A phenylalanine on a helix near the target's C-terminus stands out in this site, where a strand and a helix of the starting binder meet around its ring. The target is a LysR family substrate-binding domain-containing protein from Streptomyces, and the binder is a 76-residue minibinder. All structures and binding changes here are computed, not measured.

Target: AGLATGDVDAALLRLPFPGQEALRVEPLFSEPRWVALPAAHPLAARDTIAFRDLWDEPFVAAPQETGAWRDHWLAADEREGHPVRIGAVTEQPDDWLNAIANGYGIALAPRSAARFYARPGVVYRPVAGVSPTRVGVAWAPADDRNPVVQDFVRCCLDLARPA

Starting binder: MIIDIENGKPLYLATKPYKDKNGKTRYRAPSKIEKAIAKLEAYGNITLYFKLKKNTEDPDEDDLEKLKKLMKKYFQ

Predicted structure:
Amino acid sequence: AGLATGDVDAALLRLPFPGQEALRVEPLFSEPRWVALPAAHPLAARDTIAFRDLWDEPFVAAPQETGAWRDHWLAADEREGHPVRIGAVTEQPDDWLNAIANGYGIALAPRSAARFYARPGVVYRPVAGVSPTRVGVAWAPADDRNPVVQDFVRCCLDLARPA
Amino acid sequence: MIIDIENGKPLYLATKPYKDKNGKTRYRAPSKIEKAIAKLEAYGNITLYFKLKKNTEDPDEDDLEKLKKLMKKYFQ
Repeated sequence: AGLATGDVDAALLRLPFPGQEALRVEPLFSEPRWVALPAAHPLAARDTIAFRDLWDEPFVAAPQETGAWRDHWLAADEREGHPVRIGAVTEQPDDWLNAIANGYGIALAPRSAARFYARPGVVYRPVAGVSPTRVGVAWAPADDRNPVVQDFVRCCLDLARPA
Repeated sequence: MIIDIENGKPLYLATKPYKDKNGKTRYRAPSKIEKAIAKLEAYGNITLYFKLKKNTEDPDEDDLEKLKKLMKKYFQ
């Protein structure tokens, strides 16, 4: 965003993201990935779902041009070589939720997504056997020696540590 | 440090028109990085953007508590 134009000095966001290679990024903390699925899905009755039980389910995916972002939320490298079945491709959060609610597919999401993307017809369940997702702080390389930006980064790192 | 927070919305939603010196409304085209981050928000990557101000003192407890609350609210 404004990182390149100087309108913003730093950002907090989930990793990985397209364009990350042009930025400095420090990971701060992790959050489990959960699965978002239709409320009527048979697996919604489980307390925790093994990821391998989801391998054959259709998934809602980000577009291919998002690269590592798409692959991360499909957990493409964590399927022991089993292919991903794509049930829908969506670009907007509302379309993502609608695709899940209407049975076009399921999706991995951060655990906190239940707060931001709560809606009727979609439930979130813990998943075993998938790695956590990470949140990081990003800034422009031009600011590597900017003490205000580096102090902010240090504050983020300190606040991210467990108490 | 003084933290000047842009309300936590995606950058492309926070891109505001500005007035040039003649009062005419203008829009700045997003940078390459701005465009990539804004597109990721369209894919559900909630992003908090920060504009930081230099000060002569360490961050006070109010600034740090605001940052901690934002991190908890959006990412935990």

Every mutation is made in the binder. Each mutant is built from and compared with the current lead, initially the starting design.

## Mutant 1

Problem: Suppose we change glutamate 57 to lysine, aspartate 58 to lysine and tyrosine 74 to isoleucine. Is that a predicted upgrade for binding?

Solution: No, a large predicted downgrade. The binder's helical Tyr74 rests against target Phe116, while neither acidic loop residue has a steady partner. The mutant cannot be placed reliably, so the cause is uncertain.

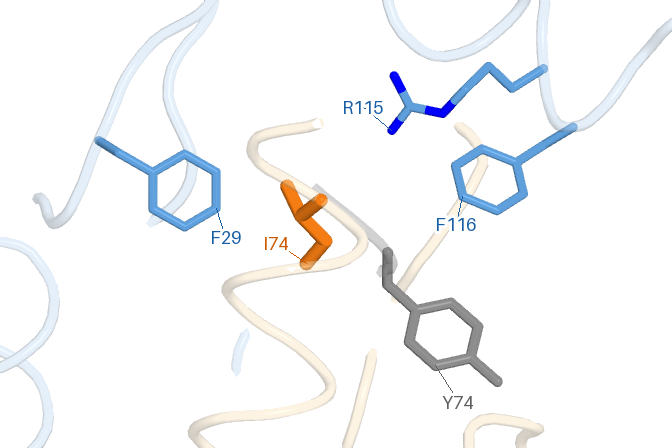
Tyrosine 74 to isoleucine, with the old side chain gray, the new one orange, and target Phe29, Arg115 and Phe116 blue. Throughout, dashed lines are the polar contacts of just the one model drawn; only those that persist from model to model count as bonds in the text.

## Mutant 2

Problem: Is predicted binding worse with isoleucine 33 to tyrosine, asparagine 45 to lysine and lysine 73 to glutamate?

Solution: Yes, it is predicted to be worse. The binder shifts, position 33 leaves target Leu23, and position 45 loses its hydrogen bond to target Arg14's backbone. Lysine may be unwelcome beside that arginine. Position 73 keeps its backbone bond to target Arg115.

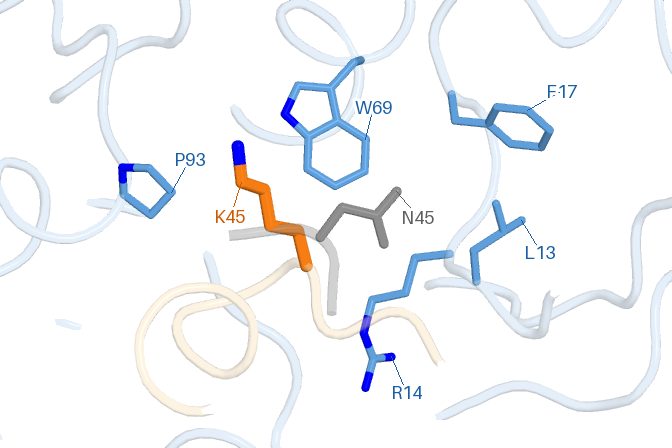
Asparagine 45 to lysine, with target Arg14 and Trp69.

## Mutant 3

Problem: Do glutamate 41 to serine, tyrosine 43 to phenylalanine and proline 59 to leucine improve or worsen predicted binding?

Solution: They improve it, making this the current lead. The binder's Pro59 only grazes target Cys155, whereas leucine lies against both Cys155 and Phe152, plausibly burying more hydrophobic surface. Position 41 gives up a faint contact with target Pro93, and position 43 loses target Trp69.

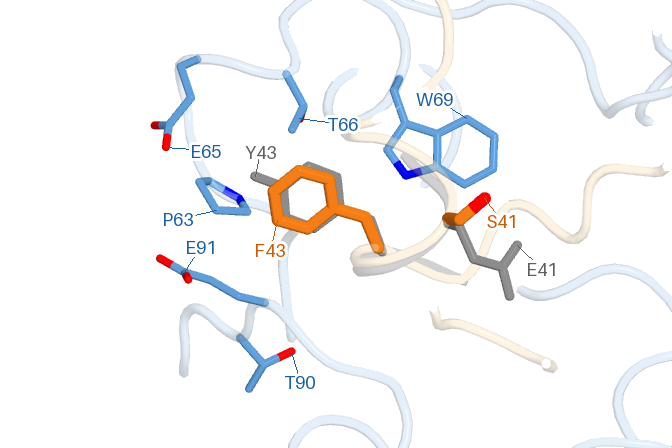
Tyrosine 43 to phenylalanine and glutamate 41 to serine, with target Pro63, Thr66, Trp69 and Glu91.

## Mutant 4

Problem: Give a verdict on leucine 40 to phenylalanine with tyrosine 74 to isoleucine: tighter, looser or the same predicted binding?

Solution: Far looser, by prediction. In the lead, binder Leu40 touches target Phe17 and Pro18, while binder Tyr74 meets target Phe116 and bonds through its backbone to target Arg14. No dependable mutant complex emerges for comparison.

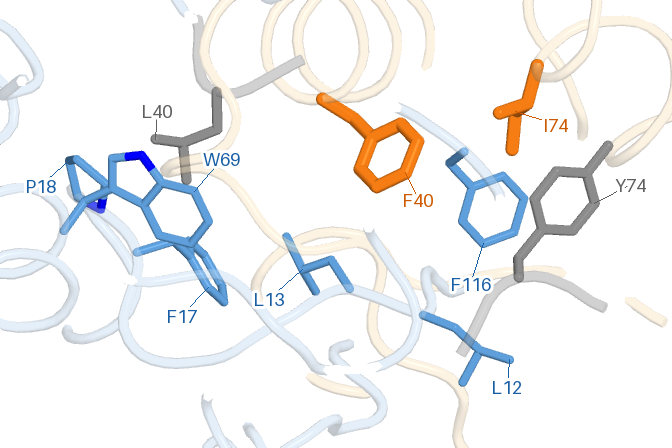
Leucine 40 to phenylalanine and tyrosine 74 to isoleucine, overlaid on the lead's pose, with target Phe17, Pro18 and Phe116.

## Mutant 5

Problem: What is the predicted effect of threonine 56 to valine, glutamate 57 to lysine and tyrosine 74 to isoleucine?

Solution: Strongly negative, with no trustworthy placement. The lead's Thr56 skims target Val148, and its Glu57 sits near the like-charged target Asp151, so lysine looks reasonable. Suspicion falls on isoleucine 74, shared with mutants 1 and 4 but never tested alone.

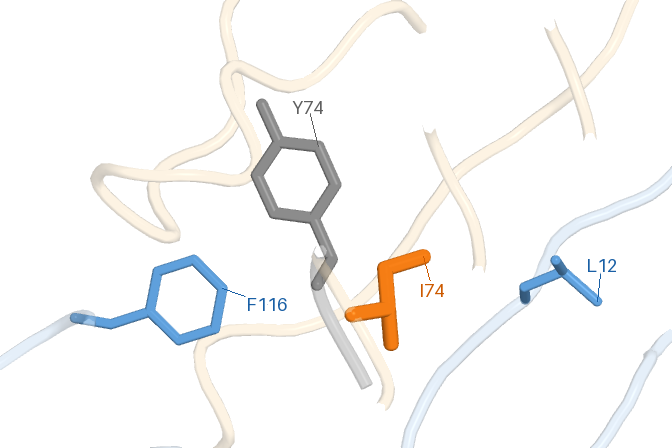
Tyrosine 74 to isoleucine, overlaid on the lead's pose, with target Leu12 and Phe116.

## Mutant 6

Problem: Would leucine 40 to phenylalanine, phenylalanine 43 to asparagine and leucine 64 to lysine upgrade predicted binding?

Solution: Yes, and this becomes the current lead. As the binder shifts, position 40 trades target Phe17 and Pro18 for Pro93, Phe116 and Tyr117. Position 43 moves from target Pro63, Thr66 and Glu91 to Trp69 and Trp73, while position 64 keeps target Cys155. Fuller engagement of these aromatic rings may explain the gain.

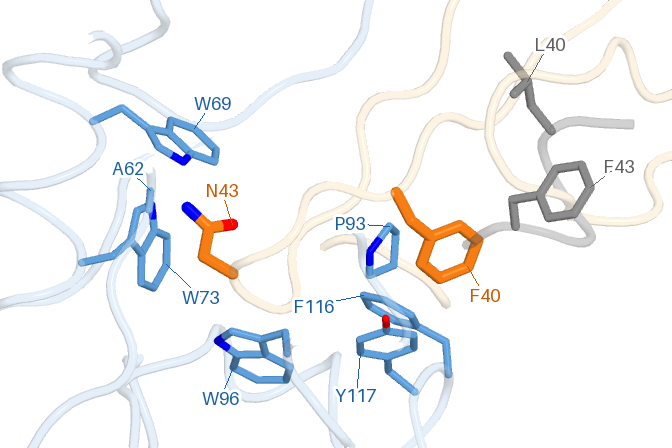
Phenylalanine 43 to asparagine and leucine 40 to phenylalanine, with the old binder overlaid on the new pose near target Trp69, Trp73, Phe116 and Tyr117.

## Mutant 7

Problem: Is predicted binding worse with lysine 51 to arginine and aspartate 58 to lysine?

Solution: No, it is predicted to be better, and both mutations carry forward. Position 58 still touches target Asp151, but without the like charge, and binder Thr56 gains a backbone bond with target Val148. These gains may outweigh position 51 losing its salt bridge to target Asp9 and hydrogen bond to target Gly6.

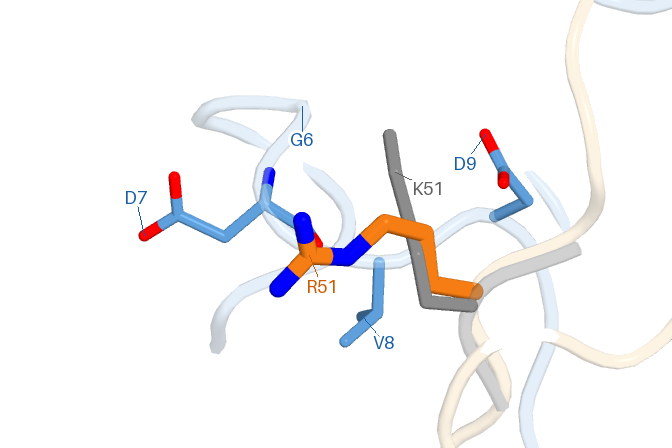
Lysine 51 to arginine, with target Gly6, Asp7, Val8 and Asp9.

## Mutant 8

Problem: Do serine 41 to phenylalanine, alanine 42 to phenylalanine and arginine 51 to lysine improve or worsen predicted binding?

Solution: They worsen it greatly. Position 41 exchanges its backbone bond to target Tyr117 for contact with Trp69, and position 42 trades target Glu91 for Pro93. The adjacent rings may crowd this strand, since binder Phe40 also loses target Tyr117. Position 51 regains its bond to target Gly6.

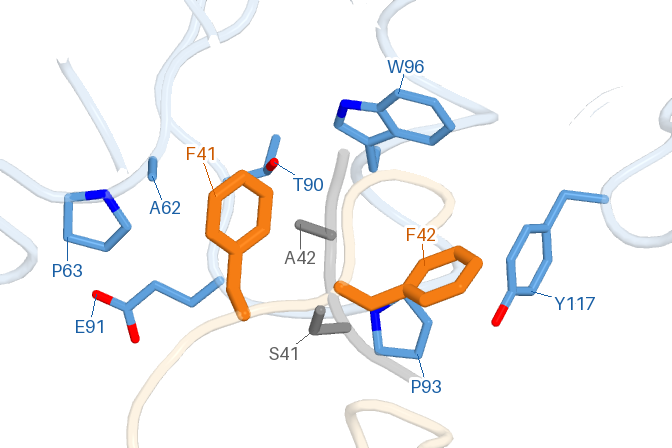
Alanine 42 to phenylalanine and serine 41 to phenylalanine, with target Pro93, Trp96 and Tyr117.

## Mutant 9

Problem: With phenylalanine 40 to isoleucine and leucine 59 to serine, is modelled binding tighter, looser or the same?

Solution: Much looser in the model. Position 40 loses target Phe116. Serine adds a hydrogen bond to target Asp151 but abandons target Phe152 and Cys155, suggesting that the polar gain cannot repay the hydrophobic losses.

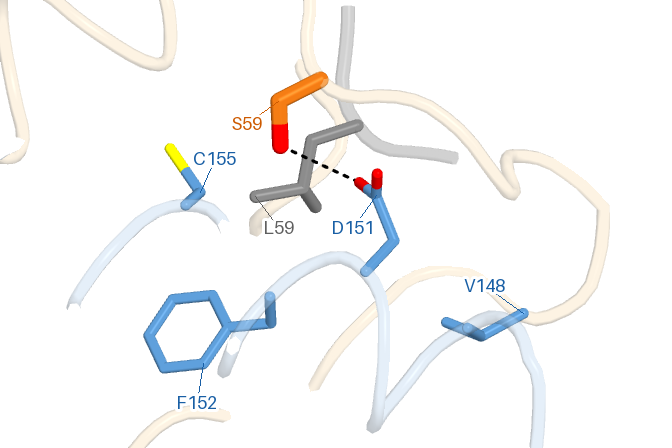
Leucine 59 to serine, with target Asp151, Phe152 and Cys155.

## Mutant 10

Problem: How do alanine 42 to leucine and leucine 52 to phenylalanine affect predicted binding?

Solution: Neutral, so the lead stays. Position 42 adds target Ala62, Thr90 and Gln92, while position 52 keeps target Asp9, Val148, Val149 and Phe152. Losses elsewhere, including binder Thr56's backbone bond, may cancel the extra contact.

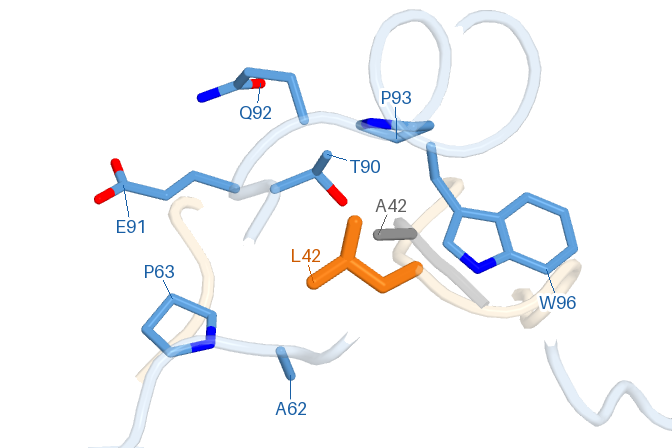
Alanine 42 to leucine, with target Ala62, Thr90, Glu91, Gln92 and Trp96.

## Mutant 11

Problem: Suppose we change asparagine 45 to glutamate, leucine 48 to threonine and leucine 59 to phenylalanine. Is an upgrade expected?

Solution: No, a steep downgrade is predicted. The lead's Asn45 nestles among target Trp69, Trp73 and Pro110, its Leu48 covers target Leu12, and its Leu59 meets target Phe152. Added charge and polarity may suit these surfaces poorly, but no reliable mutant structure confirms this.

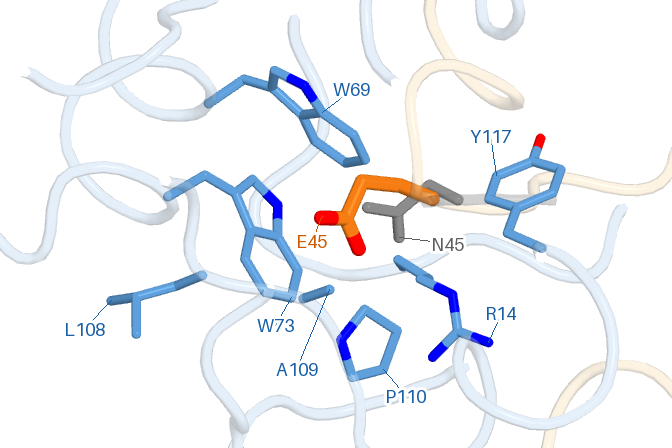
Asparagine 45 to glutamate, with target Trp69, Trp73, Pro110 and Tyr117.

## Mutant 12

Problem: Is computed binding worse with phenylalanine 40 to methionine, leucine 48 to valine and methionine 71 to glutamate?

Solution: Yes, far worse by prediction. The binder moves, taking position 40 from target Phe116 and Tyr117 to Leu12, Leu13 and Val135. Valine keeps the backbone bond to target Leu12 but loses the side-chain contact. Glutamate leaves target Phe29 and Leu159, probably poor company for a charge.

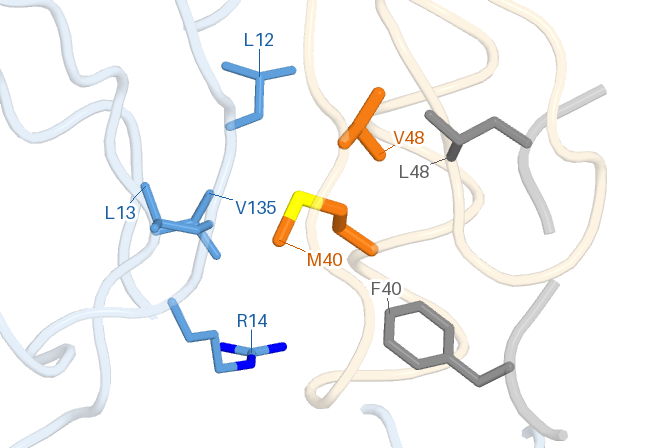
Phenylalanine 40 to methionine and leucine 48 to valine, with the old binder overlaid on the new pose near target Leu12, Leu13 and Val135.

## Mutant 13

Problem: Do phenylalanine 50 to tyrosine, methionine 71 to isoleucine and lysine 73 to tyrosine improve or worsen predicted binding?

Solution: They worsen it sharply. Position 71 trades target Phe29 for Cys156, while positions 50 and 73 retain their partners. These local changes hardly explain the drop, though the binder shifts and its Phe40 loses target Tyr117.

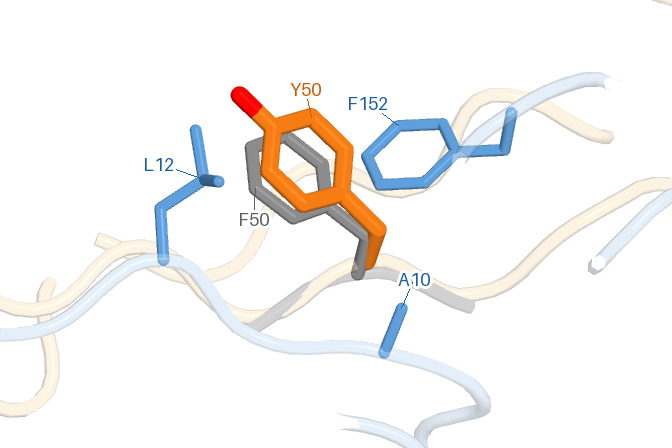
Phenylalanine 50 to tyrosine, with target Ala10, Leu12 and Phe152.

## Mutant 14

Problem: Give a verdict on tyrosine 49 to tryptophan with phenylalanine 50 to arginine: tighter, looser or the same predicted binding?

Solution: Far looser, as modelled. The binder repositions, and position 49 leaves target Ala1, Val8 and Ala11 for Asp9. Position 50 loses target Leu12 and its backbone bond to target Asp9. Arginine probably fits this hydrophobic stretch of paired strands badly.

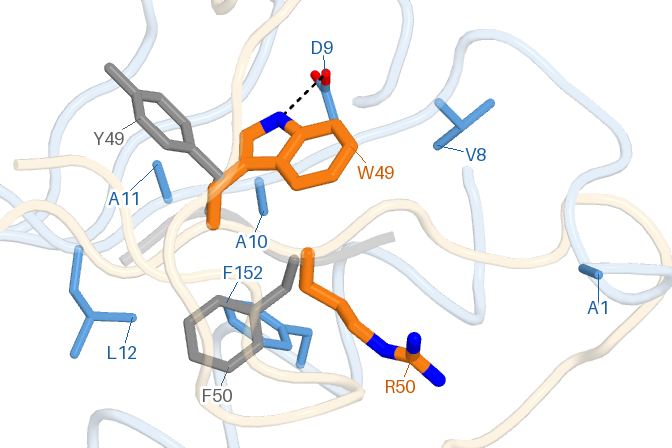
Phenylalanine 50 to arginine and tyrosine 49 to tryptophan, with target Asp9, Ala10, Leu12 and Phe152.

## Mutant 15

Problem: What is the predicted effect of asparagine 45 to aspartate, phenylalanine 50 to isoleucine and arginine 51 to alanine?

Solution: Strongly negative. In an altered pose, aspartate forms a salt bridge with target Arg14 but leaves target Trp69, Trp73, Pro110 and Tyr117. Position 50 loses target Leu12, and position 51 remains peripheral. The new charge pair apparently cannot compensate.

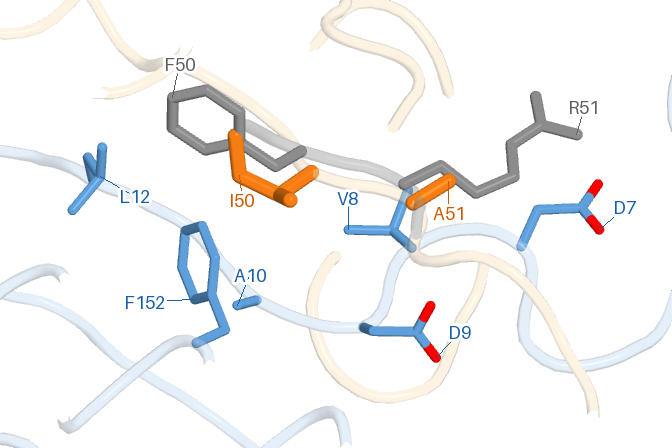
Phenylalanine 50 to isoleucine and arginine 51 to alanine, with target Asp9, Leu12 and Phe152.

## Mutant 16

Problem: Would lysine 53 to valine and tyrosine 74 to leucine be a predicted upgrade?

Solution: No, a predicted downgrade. Position 53 only brushes target Val148 either way. Position 74 loses its backbone bonds to target Arg14 and Ser112 and scarcely reaches target Phe116. Together with the isoleucine mutants, this suggests a preference for tyrosine over aliphatic side chains.

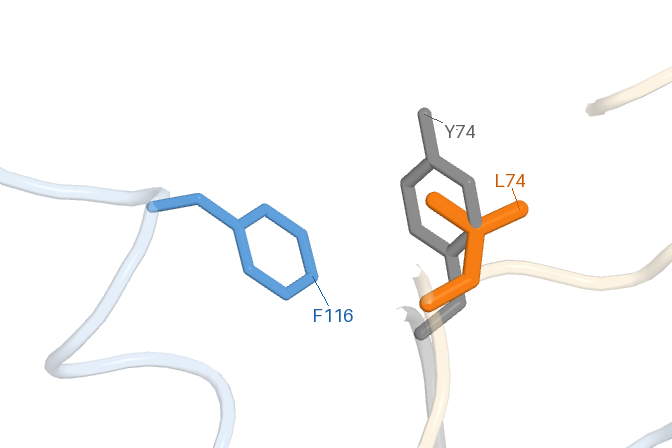
Tyrosine 74 to leucine, with target Phe116.

## Mutant 17

Problem: Is predicted binding worse with glycine 44 to methionine and lysine 73 to glutamine?

Solution: Yes, worse in the model. The binder's loop glycine lightly touches target Trp96, Pro110 and their neighbours. Methionine reaches target Trp73 and Trp96, but its bulk may displace the loop, since binder Asn43 and Asn45 both lose target Trp73. Position 73 keeps its backbone bond.

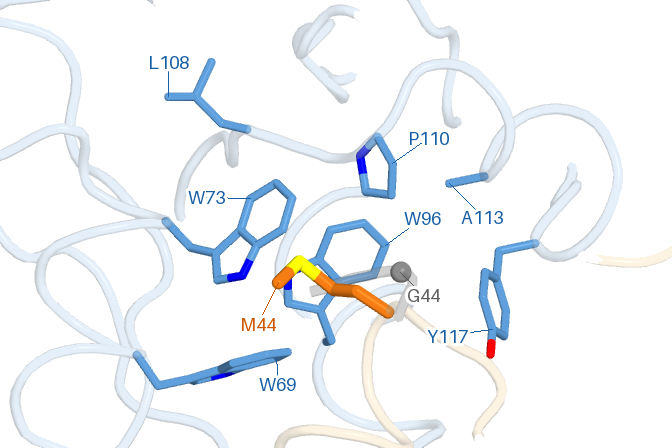
Glycine 44 to methionine, with target Trp73, Trp96 and Pro110.

## Mutant 18

Problem: Do lysine 68 to phenylalanine, methionine 71 to glutamine and phenylalanine 75 to leucine improve or worsen predicted binding?

Solution: They worsen it greatly. Position 68 keeps target Leu159, position 71 exchanges it for target Leu12, and position 75 loses target Leu13 and Arg14. Polar glutamine and smaller leucine probably help the binder's helix cover this surface less well.

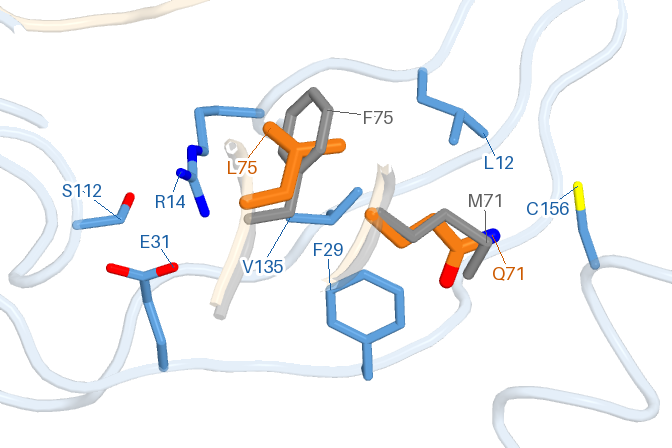
Phenylalanine 75 to leucine and methionine 71 to glutamine, with target Leu12, Arg14, Phe29 and Val135.

## What the target wants

The best design is mutant 7, predicted to bind far better than the start. It carries leucine 40 to phenylalanine, glutamate 41 to serine, tyrosine 43 to asparagine, lysine 51 to arginine, aspartate 58 to lysine, proline 59 to leucine and leucine 64 to lysine.

Final binder: MIIDIENGKPLYLATKPYKDKNGKTRYRAPSKIEKAIAKFSANGNITLYFRLKKNTEKLDEDDKEKLKKLMKKYFQ

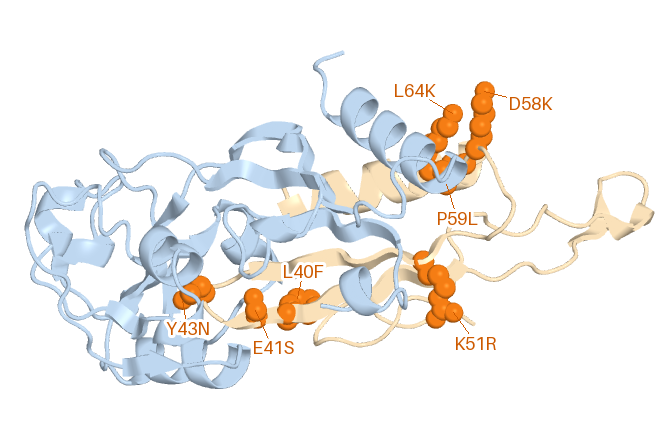
The final complex, with the target pale blue, the binder pale orange and the mutated side chains as orange spheres.

Because mutations come in groups, preferences at single positions are inferences. The predictions favor a binder strand that pairs with target Asp9 to Leu12, laying binder Leu48 and Phe50 over target Leu12, with leucine or phenylalanine at position 52. They favor binder Phe40 and Tyr74 around target Phe116, binder Met71 and Phe75 against target Phe29, and binder Leu59 against target Phe152 and Cys155.

Near the target's tryptophans, the predictions favor a compact, uncharged binder turn of Asn43, Gly44 and Asn45. Beside target Asp151, they favor lysine over aspartate at binder position 58. They disfavor charges at binder positions 45, 50 and 71, aliphatic replacements at 74, bulk at 44, and paired rings at 41 and 42.